The target is an HPr domain-containing protein from Cellvibrionales.

Target sequence: MIKREVIIENKLGLHARAATKLARLASRYNSRAQVYKDDKSADVKSIISLLILEARCGTSLTFEFTGNDEEIVAMEVQRLVADKFGEDS

Starting nanobody, numbered sequentially along its chain: QVQLQESGGGLVQPGGSLRLSCAASGFTSNVVTVSWVRQAPGEGREWVSDIKIRDGVTFYADSVKGRFTIARDNVKNTLYLLMDSLKSDDTAVYYCARFDPDPDDGDVYNVHWGQGTQVTVSS

All structures and effects on binding described here are computed predictions, not laboratory measurements.

What does P101->E do in the binder's CDR3, where the proline has no steady contact with the target? The design ranks far higher and becomes the running best. E101 forms a salt bridge with target R24, and binder W47 gains a hydrogen bond to target S46. Giving the arginine an acidic partner probably explains the gain.

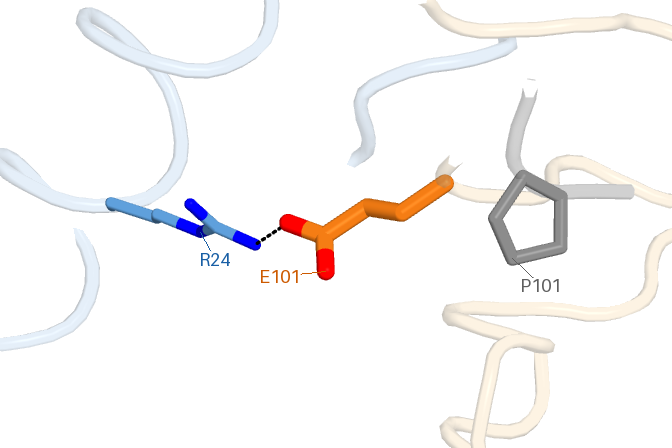
P101->E near target R24, with the old side chain gray, the new one orange and target residues blue. Only one of the repeated predictions is pictured each time, with dashes for its possible hydrogen bonds; the discussion ignores those that don't recur across predictions.

Binder F99 rests against target A16, I47, I48 and L51, and binder Y109 against A16, R17 and T20. How do F99->V and Y109->F fare together? They rank about level with the running best, and the pair is not kept. V99 retains the two isoleucines, while F109 touches target R17, T20 and R24. This design alone cannot tell two neutral replacements from two that cancel.

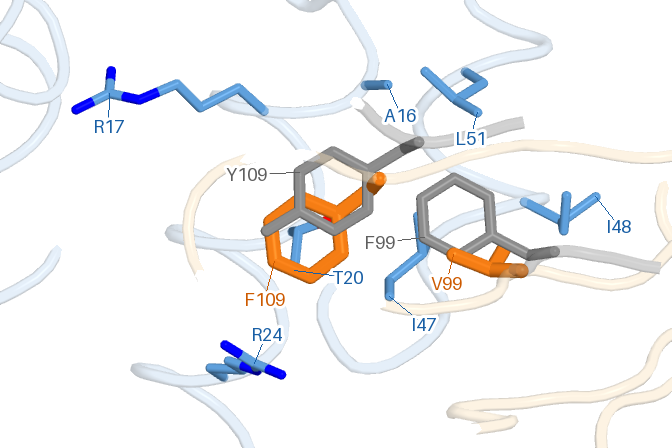
F99->V and Y109->F with target A16, R17, T20, R24, I47, I48 and L51.

What about F59->E in CDR2, where the ring lies against target K45? The replacement is predicted to be harmless, and the running best stands. E59 sits near the like charge of target D43, but may be flexible enough to ease the repulsion.

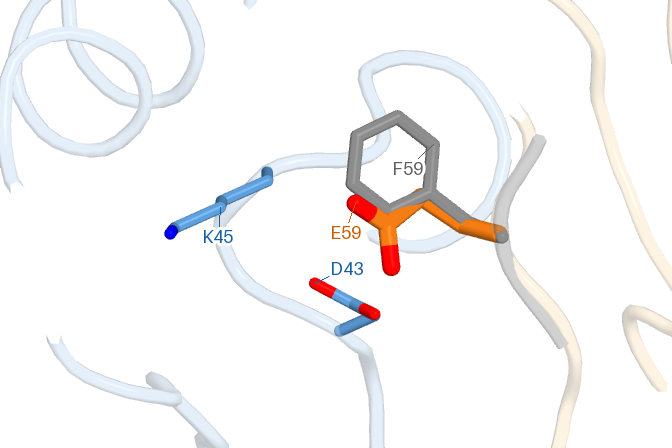
F59->E beside target D43 and K45.

What happens when E101->R reverses the charge paired with target R24? The design ranks far lower. Two arginines now face each other, and binder K52 loses its hydrogen bond to the target's K45 backbone. Repulsion in place of attraction is the likely cause, consistent with the gain from glutamate.

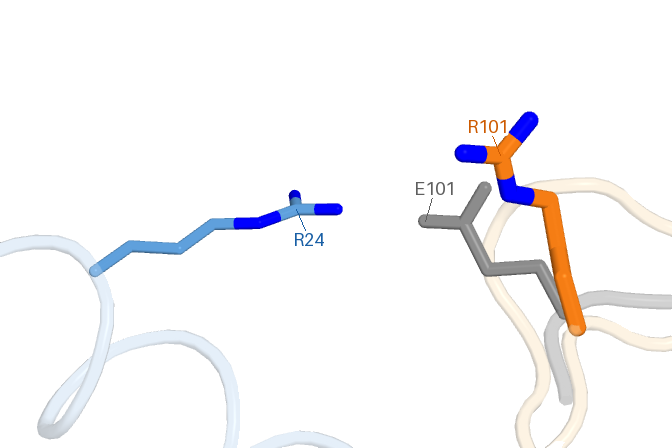
E101->R beside target R24.

How does the calculation treat K52->M, which replaces the CDR2 lysine bonded to the backbone of target K45? It disfavors the change. M52 makes no lasting target contact, presumably because its side chain cannot donate that hydrogen bond.

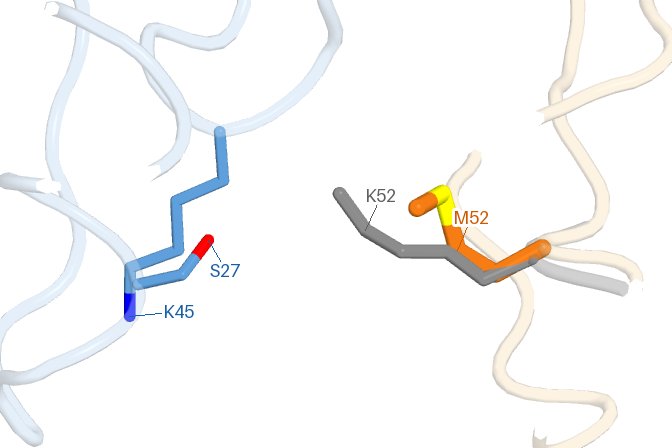
K52->M with target S27 and K45.

What if F59->D puts aspartate in place of the ring that touches target K45? This design ranks lower. D59 lies close to target D43, as glutamate did, but its shorter side chain may leave less freedom to keep the negative charges apart.

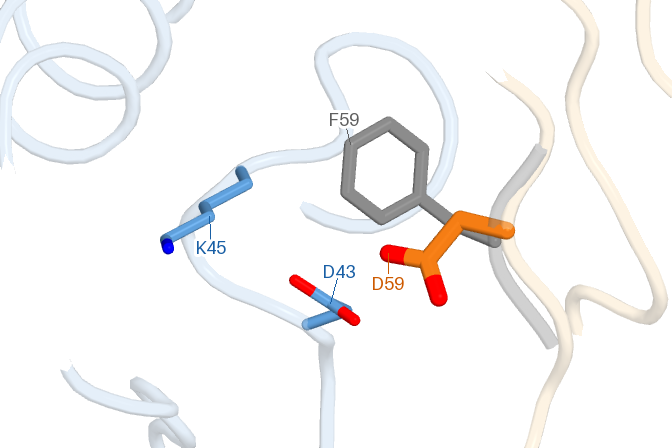
F59->D beside target D43 and K45.

What does F99->V do alone, shrinking the CDR3 residue that meets target A16, I47, I48 and L51? It is predicted to be helpful and joins E101 in the running best. V99 keeps only the I47 and I48 contacts, but binder T33, R45 and D50 now nestle against target I47, I52 and S46, respectively. The smaller side chain may let its neighbors settle closer. The earlier tie now suggests that Y109->F cancelled this benefit.

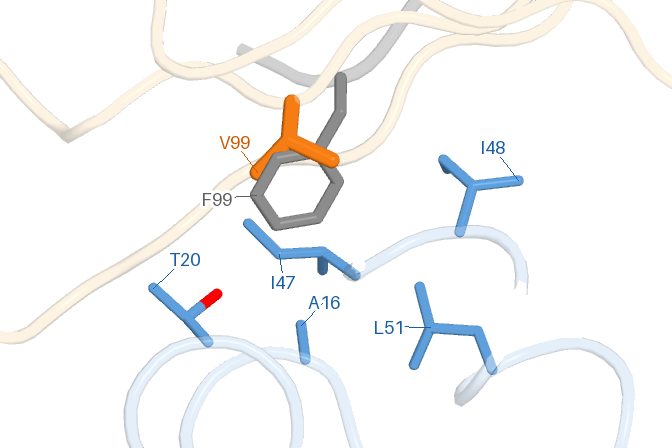
F99->V with target A16, T20, I47, I48 and L51.

In CDR3, D107 lies against target R17 and forms salt bridges with both R17 and K21. What follows from D107->L? The design is strongly disfavored. Leucine only grazes R17, and binder V111 loses touch with target L51. A nonpolar side chain of similar size seems a poor substitute for an acid at this basic patch.

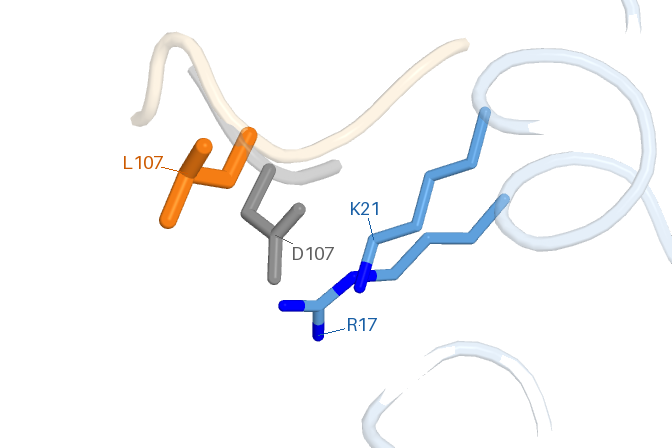
D107->L with target R17 and K21.

Where does S35->V rank, given that this CDR1 serine sits against target I48? It comes out below the running best. Valine still touches I48, but the binder shifts, gaining some contacts while losing others, including the hydrogen bond from its W47 to target S46. The branched side chain probably needs more room than the site offers.

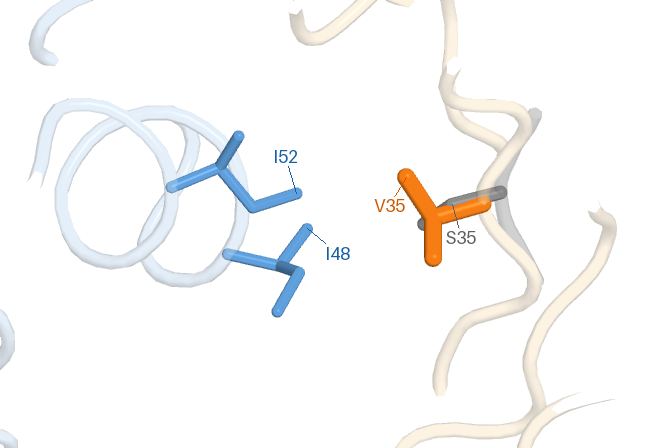
S35->V with target I48 and I52, the old binder superimposed on the new pose.

What is the effect of V34->M, next door in CDR1 and without a steady target contact? The ranking hardly moves, so the running best keeps valine. Methionine does not engage the target either. The salt bridge from binder D107 to target K21 disappears at no evident cost.

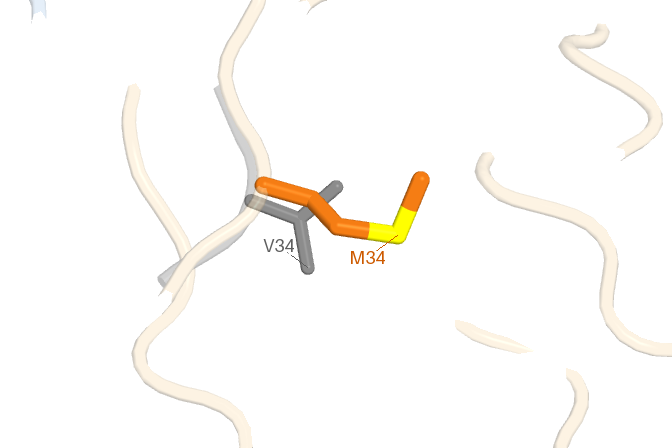
V34->M, with no target residue near enough to draw.

In CDR2, D50 touches target S46 and hydrogen-bonds to it. How does D50->S fare? It is predicted to be very harmful, and the binder can no longer be placed reliably on the target. That leaves no new contacts to interpret, though serine may lack the reach or charge to hold S46.

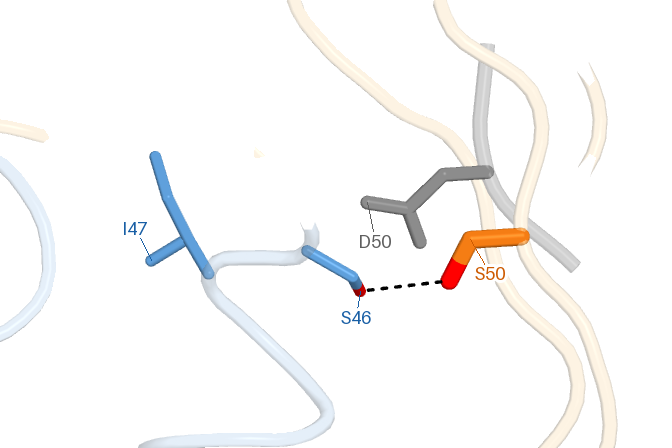
D50->S with target S46 and I47.

What comes of V32->M, where the CDR1 valine only brushes target R24 and I47? The design ranks much lower. M32 finds no steady partner, and binder T33, D50 and A97 lose their packing against target I47, S46 and I48, respectively. The longer side chain may disturb the loop and its neighbors.

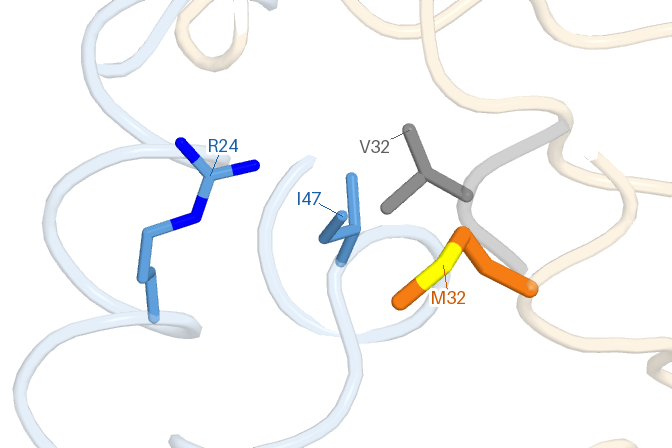
V32->M with target R24 and I47.

In the running best, binder K52 now hydrogen-bonds to target S27, and F59 leans on target K45. What do K52->Y and F59->W do together? The calculation has no clear preference, and neither is carried forward. Y52 bonds to the backbone of target K45 and I47 and rests on I47, while W59 keeps the K45 contact. Binder V99 loses I47, so gains and losses may balance.

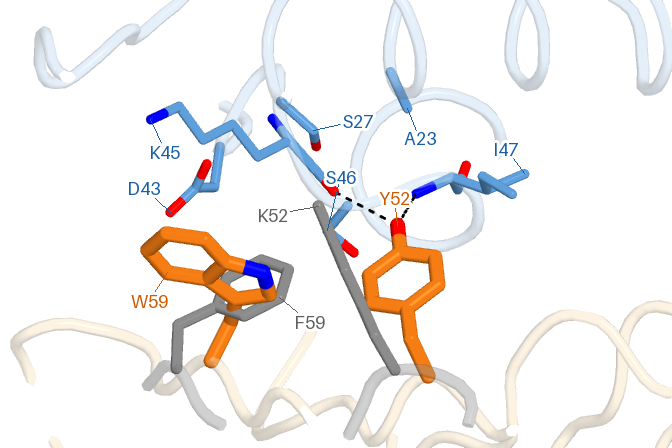
K52->Y and F59->W with target A23, S27, D43, K45, S46 and I47.

Binder Y109 lies across target R17, T20 and R24 and hydrogen-bonds to R24. What does Y109->R bring? The replacement is disfavored. It sets a positive charge near target R17, and several contacts elsewhere rearrange. Repulsion and the loss of the tyrosine's interactions probably both contribute.

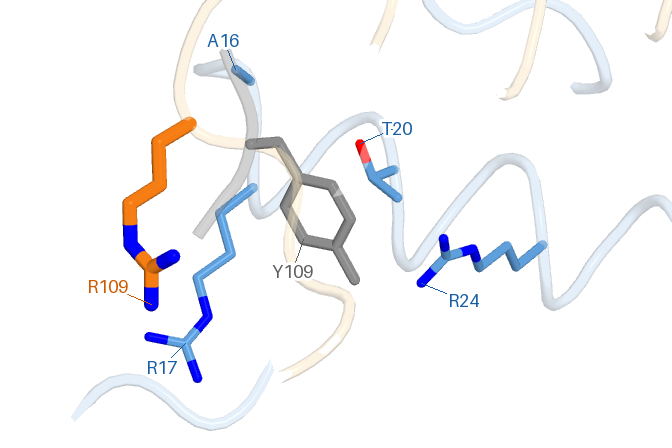
Y109->R with target A16, R17, T20 and R24.

What if V34->M comes with I53->G in CDR2, when neither old residue steadily touches the target? The design ranks higher, and both replacements enter the running best. The new residues also stay off the target, so contacts do not explain the gain. Since V34->M alone made little difference, the glycine seems to matter, by itself or with M34, perhaps through loop flexibility.

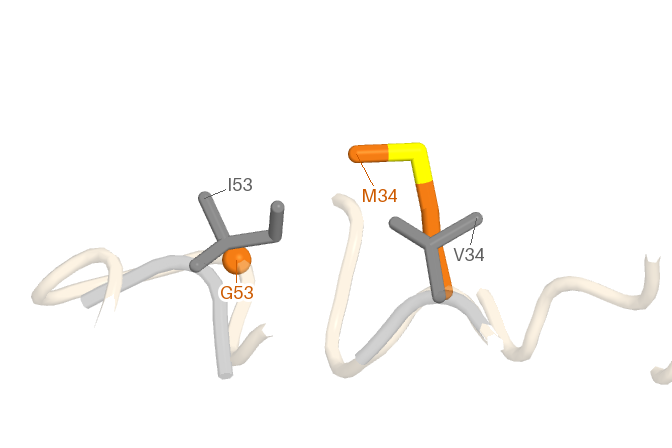
V34->M and I53->G, with no target residue close enough to show.

How is A97->K received at the base of CDR3, where alanine meets target I48? It ranks far below the running best, with no dependable model of the complex. A long, charged side chain is probably hard to fit against this hydrophobic spot.

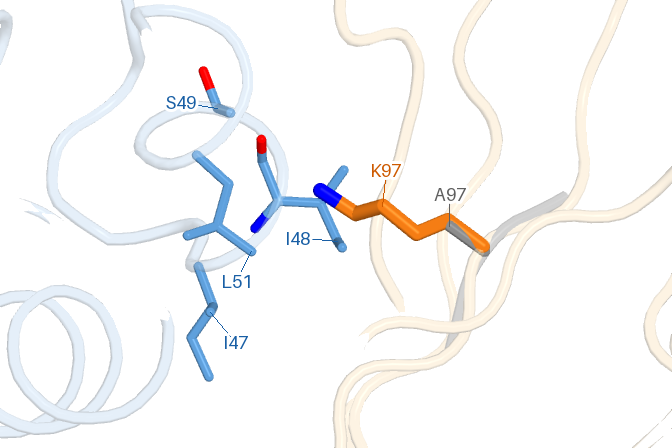
A97->K superimposed on the earlier design's pose, with target I47, I48, S49 and L51.

Binder T33 touches target I47, while Y109 contacts target R17 and T20 and bonds to R24. What results from T33->A with Y109->E? The pair is predicted to be harmful. A33 scarcely reaches I47, and E109 meets target A16 and T20 without forming a salt bridge to either arginine. Either replacement, or both, could be responsible.

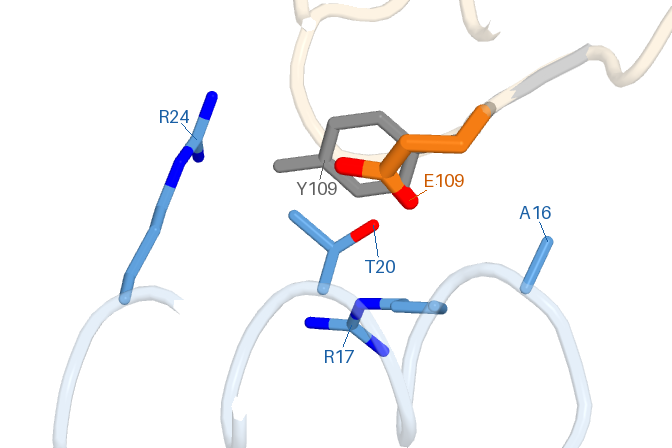
Y109->E with target A16, R17, T20 and R24.

And how does S35->M fare, replacing the serine against target I48? The calculation strongly disfavors it and finds no convincing placement for the binder. With valine disfavored and the longer methionine more so, crowding is the likely reason.

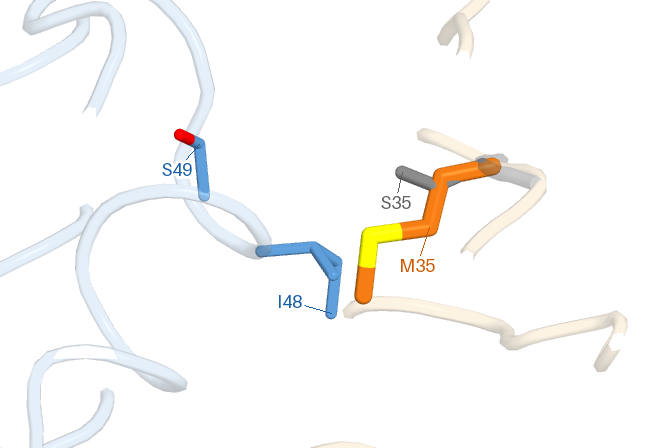
S35->M superimposed on the earlier design's pose, with target I48 and S49.

The best design overall carries V34->M, I53->G, F99->V and P101->E. It ranks far above the start, and its interface is predicted with confidence.

Final sequence: QVQLQESGGGLVQPGGSLRLSCAASGFTSNVVTMSWVRQAPGEGREWVSDIKGRDGVTFYADSVKGRFTIARDNVKNTLYLLMDSLKSDDTAVYYCARVDEDPDDGDVYNVHWGQGTQVTVSS

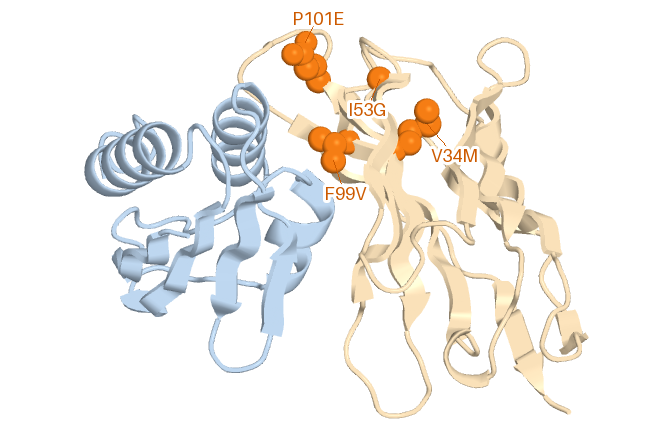
The final complex, with the target pale blue, the binder pale orange and side chains that differ from the start as orange spheres.

Against this target's basic helix, the predictions favor well-placed acids: binder E101 opposite target R24, and D107 opposite R17. Binder position 109 does best with tyrosine, which offers both a ring and a hydrogen bond. Around target I47 and I48 they favor compact side chains, namely binder T33, S35, A97 and V99, with V111 and W113 adding hydrophobic contact to target L51 and I48.

The favored design also hydrogen-bonds to target S46 through binder D50 and W47, keeps a hydrogen-bond donor at position 52, and pairs M34 with G53 away from the target. Its framework R45 and D62 form modelled salt bridges with target E54 and R32, though no replacement tests them.

The predictions argue against positive charge at binder positions 101 and 109, aspartate at 59, and giving up the acids at 50 and 107. They also disfavor methionine at 32 or 52, lysine at 97, and added bulk at 35.